# Antibody Fv variants against an HMA domain-containing protein

Target, an HMA domain-containing protein: MANITLTVKGMSCMGCVKSVKGVLEAIKGVSKVDVDLASGKTIIEYDAPIDVSVFEKAIDEAGFEVEQ

Starting Fv (heavy chain H: and light chain L:, each numbered sequentially): VH: QITLKESGPTLVKPTQTLTLTCSFSGFSLSTSRVWAGWIRQPPGKALEWLALINHDDEKHHTTSLKTRLTISKDTSKNQVVLTMTNMDPVDTATYYCARTGEGASFWSDRFAIWGQGTTVTVSS VL: ELVLTQPPSVSAAPGQKVTISCSGSSSNFEYLRVSWYQQLPGTAPKLLIYDDDKRPSGIPDRFSGSKSGTSATLGITGLQTGDEADYYCGTVDMIGQTAVFGGGTELTVL

Modelled complex:
């Protein structure tokens, strides 16, 4: 079980939160995603060795950006 | 034993609204953590997913038909309802109700239990 | 939009092995979960494989699934004439958040 926290920019409503949560949960091995709209804080729990670039790519393809 | 049964008109005219109902037995929509919804199949053609709804009333619709589709549930009747507006002859198909396994997420994309289907013809 | 591509048809003799491929049009496919369905003539589809390689209760182990890169594979060994059917792969489009099916593969047992 691994855990990573990313800050996602560009989310303005709960529809955006659902989109970000959805693309991350679609990734095989991801077990839980918690997204805070106000801060952009996104906590990802996963069971497989997944490179962080996979999460960043999914978020980017959904139309959002991970804060560096 | 879990069963799903589709019901609704078998013939509609172009431009009319189709309403299909899926009745569930052997489990409760109000307490089961499942996704349920609709897949159609035109004669001799591939399966086409239409829409899903879960216990929390979260919904997903196929992109190409999103403006024509409404999915809802009536937990008091243990039913899921699909409404499709502006029917056209190309919408002639067998419409299946299907359900995921317990605890499945939308992302598992597994339709474990299917109804027998109902054939809808759209013709003048 | 994610497209799943399957061969239109495959065939093999009774007792033989056949594989049916499912290719995803996006690199995201590598990270998605694939399911497989059997549709016997005149019947509703039936789930054979979920989560790439798992069998529901009641599905014999001569049906198997695997996935590598942008391709998923359904394997059927010990072919029987009762296996003649259409086979569909399914997954979810990550971006569109929609379910998708492949175009289907007709299996003939000769």

All structures and binding effects described here were predicted, not measured.

## H:F106Y, H:S108Y and L:S27W

The predicted effect of H:F106Y, H:S108Y and L:S27W on affinity was beneficial. In CDR-H3, H:Phe106 had made no stable contact, whereas H:Tyr106 lay against target Lys18, Lys21 and Glu25, with a backbone hydrogen bond to Glu25. Neither residue at H:108 engaged the target.

In CDR-L1, L:Ser27 had hydrogen-bonded to target Lys57. L:Trp27 instead covered Lys57 and Glu61, whose long side chains suit a broad ring, and hydrogen-bonded to Glu61 as L:Asn28 lost that bond. No single change could be credited, and all three entered the baseline.

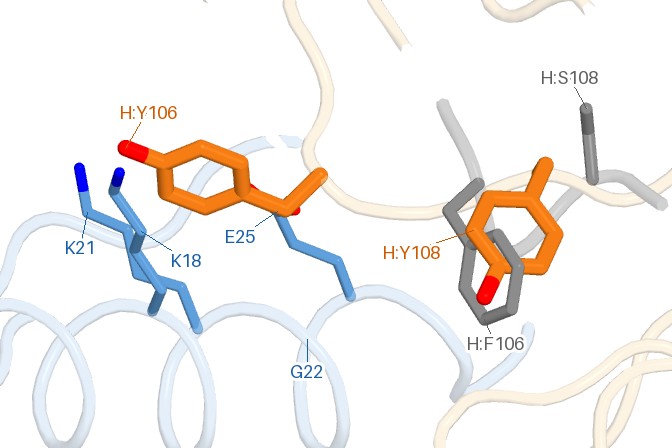
H:F106Y and H:S108Y near target Lys18, Lys21 and Glu25, with the old binder overlaid on the new pose (old side chains gray, new orange, target blue). Here and below, any dashes link polar atoms that lie close in one sampled model; the text follows the consensus of the predictions, so the two can differ.

## H:Y106K, H:W107R and L:M94K

With H:Y106K, H:W107R and L:M94K applied, binding was expected to weaken sharply. No reliable complex emerged. In CDR-L3, L:Met94 had rested on target Val23, Ile27 and Ala58, a nonpolar patch probably unsuited to lysine. That cost could not be separated from replacing the CDR-H3 aromatics near target Glu25.

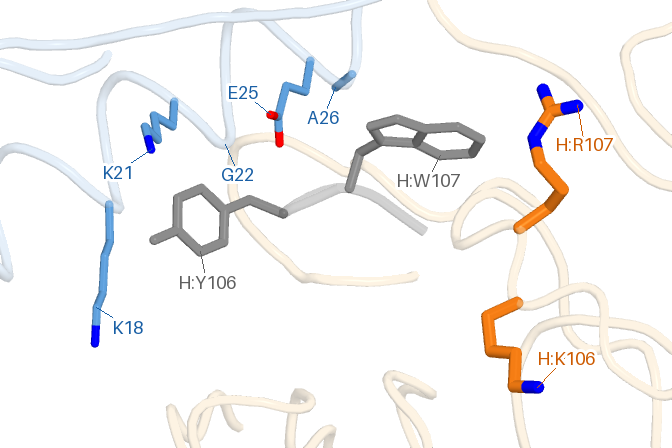
H:Y106K and H:W107R overlaid on the earlier pose, near target Lys18, Lys21, Gly22 and Glu25.

## H:Y106W and L:Q97I

H:Y106W with L:Q97I left predicted affinity below the baseline. H:Trp106 only grazed target Glu25 and lacked the tyrosine's contacts with Lys18 and Lys21. L:Ile97 kept the glutamine's contact with target Gly22 and added Val23, but the extra nonpolar packing did not yield a net gain.

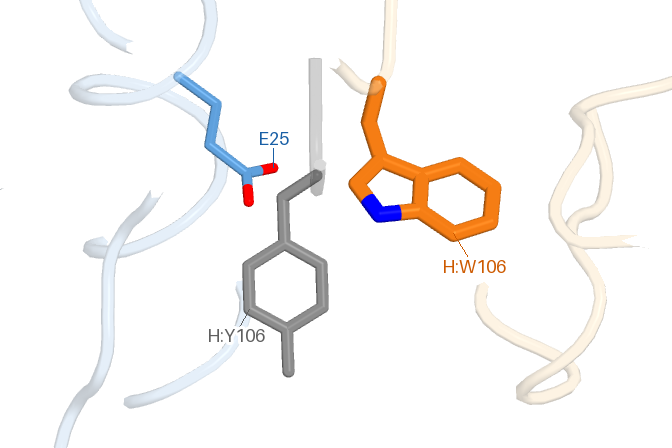
H:Y106W beside target Glu25, with the old binder overlaid on the new pose.

## H:Y106V and L:W27F

Given H:Y106V and L:W27F, the Fv was predicted to bind far worse. It could not be placed reliably on the target. Phenylalanine lacks the ring NH that let L:Trp27 hydrogen-bond to target Glu61, a plausible cost, although this design did not separate the two changes.

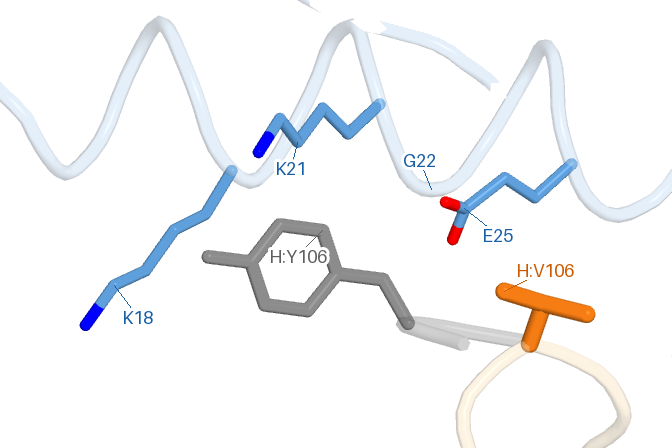
H:Y106V overlaid on the earlier pose, near target Lys18, Lys21 and Glu25.

## L:G96S and L:T98V

After L:G96S and L:T98V, modelled binding moved upward. Neither CDR-L3 position touched the target consistently before or after, and L:Met94 lost contact with target Val23, so the contacts did not explain the gain. Both changes joined the baseline.

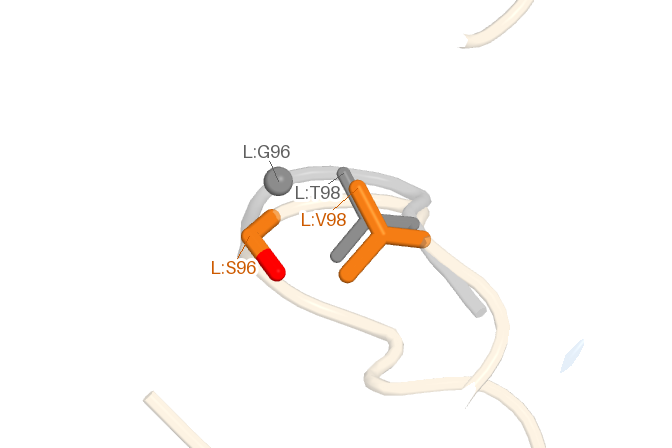
L:G96S and L:T98V, with no target residue close enough to draw.

## L:Y31L and L:I95V

The computed effect of L:Y31L and L:I95V on affinity was detrimental. L:Leu31 preserved the tyrosine's main-chain hydrogen bond with target Lys28 and its contact with Val54. L:Ile95 had leaned on target Glu61, whereas the shorter valine only brushed Glu61 and Val23. L:Arg33 also lost hydrogen bonds to the target backbone at Ala26 and Val30. The smaller side chains may have filled the interface less well.

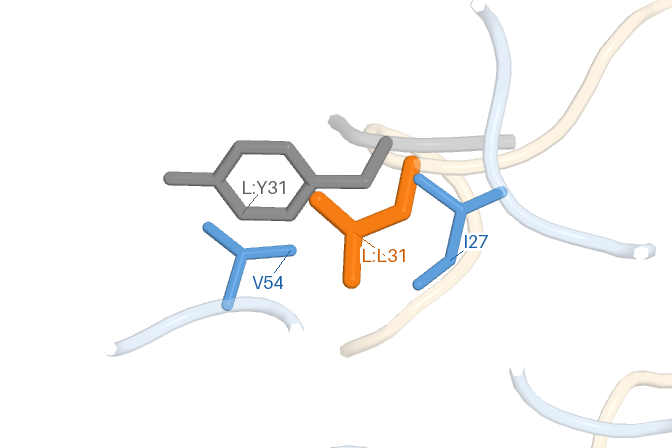
L:Y31L beside target Ile27 and Val54.

## H:W107T and L:D51Y

When H:W107T and L:D51Y were applied, predicted binding weakened greatly. The complex had no dependable arrangement. H:Trp107 had lain over target Gly22 and hydrogen-bonded to its backbone, which a short threonine might not reach. L:Asp51 in CDR-L2 had only skimmed target Lys28, where tyrosine may have been too bulky.

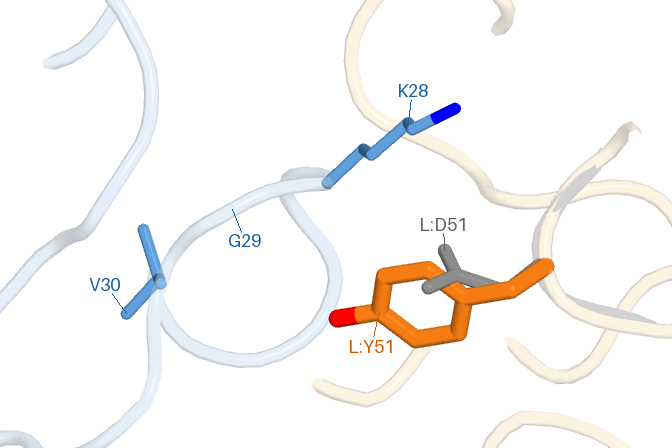
L:D51Y overlaid on the earlier pose, near target Lys28, Gly29 and Val30.

## L:Q97W

L:Q97W alone left computed affinity far below the baseline. L:Gln97 had sat against target Gly22, but tryptophan found no lasting contact. L:Leu32 and L:Met94 came away from target Ala26 and Ile27, respectively. New salt bridges, from H:Asp56 to target Lys18 and L:Asp51 to target Lys28, did not compensate. The large ring probably fitted poorly against the helix and shifted the interface.

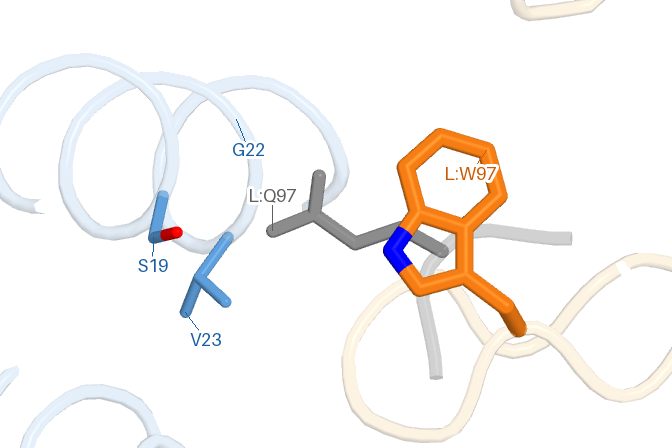
L:Q97W near target Ser19, Gly22 and Val23.

## H:W107F, L:W27S and L:I95L

An Fv given H:W107F, L:W27S and L:I95L was expected to bind much worse. No trustworthy pose was obtained. The changes removed the ring spanning target Lys57, Ala58 and Glu61, reshaped L:95 beside Glu61, and took away a hydrogen-bond donor to target Gly22. Any of these could have contributed.

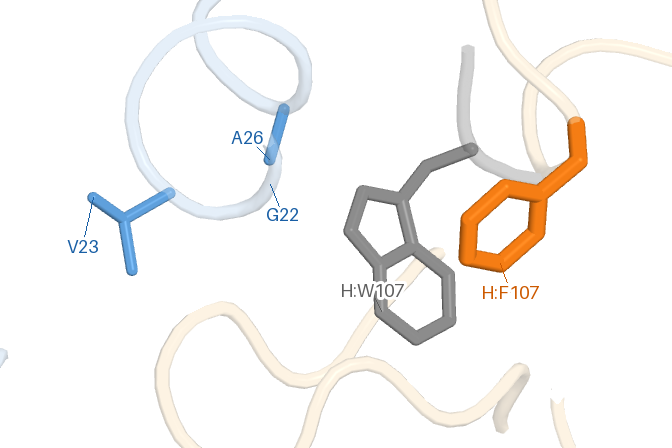
H:W107F near target Gly22, Val23 and Ala26.

## L:D51E, L:D52N and L:M94R

Following L:D51E, L:D52N and L:M94R, modelled binding moved steeply downward. The binding geometry was again uncertain. Asparagine removed the charge behind the salt bridge from L:Asp52 to target Lys28, and glutamate lengthened its neighbor. Arginine put a charge where L:Met94 had met target Ile27. The two charge changes were plausible causes.

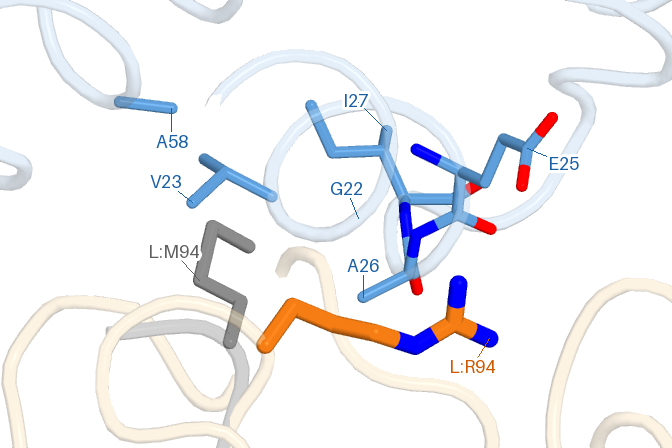
L:M94R overlaid on the earlier pose, near target Val23, Ala26, Ile27 and Ala58.

## H:Y106V

On its own, H:Y106V had a beneficial predicted effect on affinity. In this baseline, H:Tyr106 only grazed target Glu25. Valine made no stable contact, but L:Met94 gained packing against target Val23, Ala26 and Ala58, suggesting an indirect benefit. The change was carried forward. It also cast suspicion on L:W27F in the earlier pairing, although the baseline had since changed.

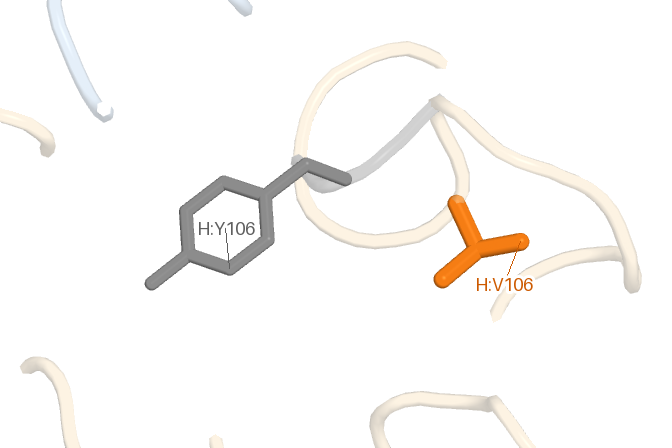
H:Y106V with the old binder overlaid on the new pose and no target residue close enough to draw.

## H:A104R, L:R33Y and L:M94L

With H:A104R, L:R33Y and L:M94L in place, binding was predicted to weaken severely. L:Arg33 had hydrogen-bonded to the target backbone at Glu25, Ala26, Ile27 and Val30. Tyrosine still lay against target Lys28 but bonded to the Gly29 backbone instead. L:Asp52 lost its packing on that lysine, and the like-charged L:Lys67 came close to it, suggesting that the ring disturbed this loop's fit.

L:Leu94 stayed on the nonpolar patch, and H:Arg104 reached target Ser31 where alanine had made no stable contact. Neither could be excluded as a cause.

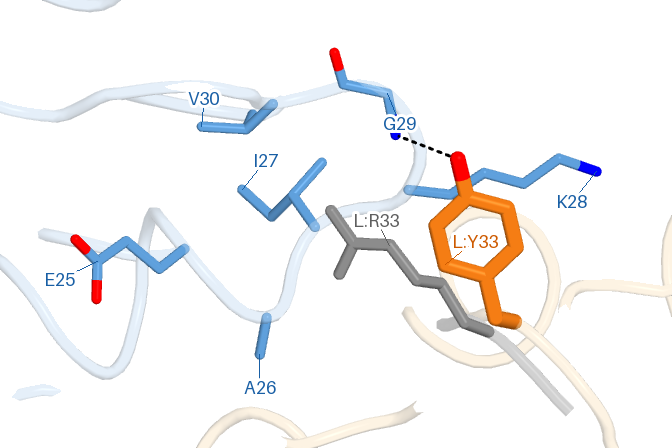
L:R33Y beside the target segment from Glu25 to Val30.

## H:K59D and L:R33A

H:K59D with L:R33A raised predicted affinity above the baseline. Position H:59 in CDR-H2 stayed off the target. L:Ala33 gave up the arginine's hydrogen bonds and only brushed target Lys28, and L:Met94 left target Ala26. However, H:Tyr108 now hydrogen-bonded to the Ala26 backbone, L:Asp51 gained a backbone hydrogen bond with Lys28, and L:Trp27 reached target Val54. The small alanine may have let other residues approach, though its effect was not isolated. Both changes were kept.

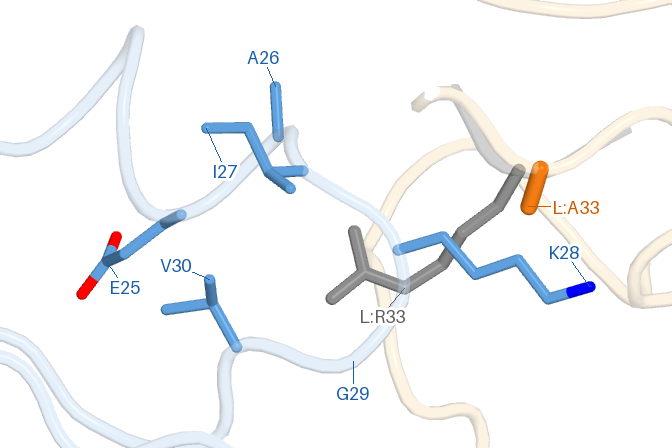
L:R33A beside the target segment from Glu25 to Val30.

## H:E58Y and H:Y108M

The expected effect of H:E58Y and H:Y108M on affinity was detrimental. H:Tyr58 reached target Lys18, which the glutamate had not. H:Met108, lacking the ring and hydroxyl, lost both packing and hydrogen bonding at target Ala26, and L:Gln97 lost a hydrogen bond to the target Gly22 backbone. These losses apparently outweighed new packing on Ala26 by L:Val92 and L:Met94.

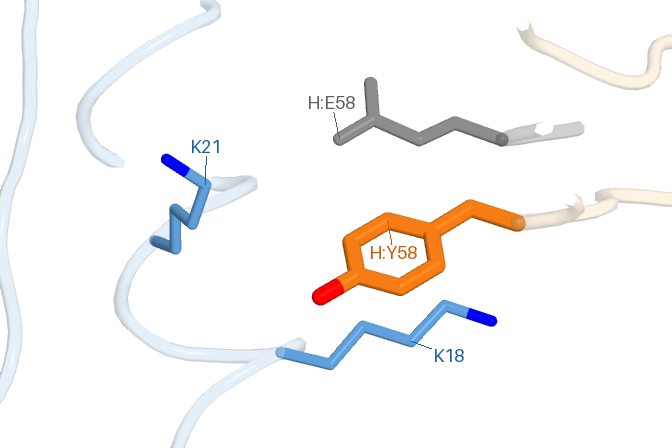
H:E58Y near target Lys18 and Lys21.

## L:N28R and L:L32E

Given L:N28R and L:L32E, the Fv was modelled as binding far worse. L:Arg28 formed a salt bridge with target Glu61, which asparagine had hardly reached. L:Leu32 had rested on target Ala26, whereas glutamate only skimmed Ala26 and Lys28. H:Tyr108 also lost its hold on Ala26. A charge at this nonpolar contact probably cost more than the salt bridge returned.

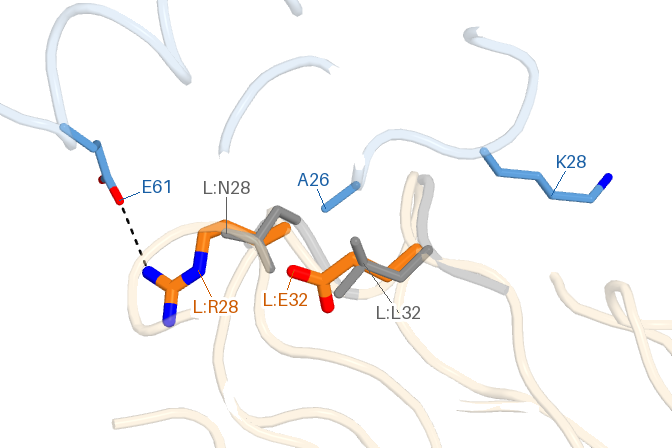
L:L32E and L:N28R near target Ala26, Lys28 and Glu61.

## The best design and what the target favored

The best design carried H:K59D, H:F106V, H:S108Y, L:S27W, L:R33A, L:G96S and L:T98V, and was predicted to bind far better than the starting Fv.

Final sequence: VH: QITLKESGPTLVKPTQTLTLTCSFSGFSLSTSRVWAGWIRQPPGKALEWLALINHDDEDHHTTSLKTRLTISKDTSKNQVVLTMTNMDPVDTATYYCARTGEGASVWYDRFAIWGQGTTVTVSS VL: ELVLTQPPSVSAAPGQKVTISCSGSSWNFEYLAVSWYQQLPGTAPKLLIYDDDKRPSGIPDRFSGSKSGTSATLGITGLQTGDEADYYCGTVDMISQVAVFGGGTELTVL

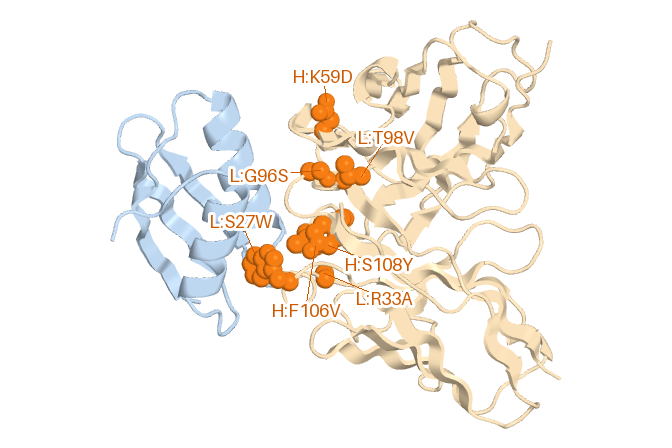
The final complex, with the target pale blue, the binder pale orange and side chains that differ from the start as orange spheres.

The predictions favored an interface carried mainly by the light chain, although most positions were tested only in combination. Along the target's Val54 to Glu61 stretch, they favored tryptophan at L:27, for its breadth and hydrogen-bond donor, and isoleucine at L:95. Nonpolar L:Met94 suited target Val23, Ile27 and Ala58, and slender, polar L:Gln97 suited target Gly22. Target Ala26 was best served by nonpolar L:Leu32 and hydrogen-bonding H:Tyr108. Target Lys28 paired with acidic L:Asp52 and made backbone hydrogen bonds with L:Tyr31 and L:Asp51.

Small residues sufficed at H:106 and L:33, so a side chain's own contacts were a poor guide to its value. The predictions disfavored tryptophan at L:97, as well as designs that put charge at L:32 or L:94, placed tyrosine at L:33 or L:51, or replaced L:Trp27 or H:Trp107.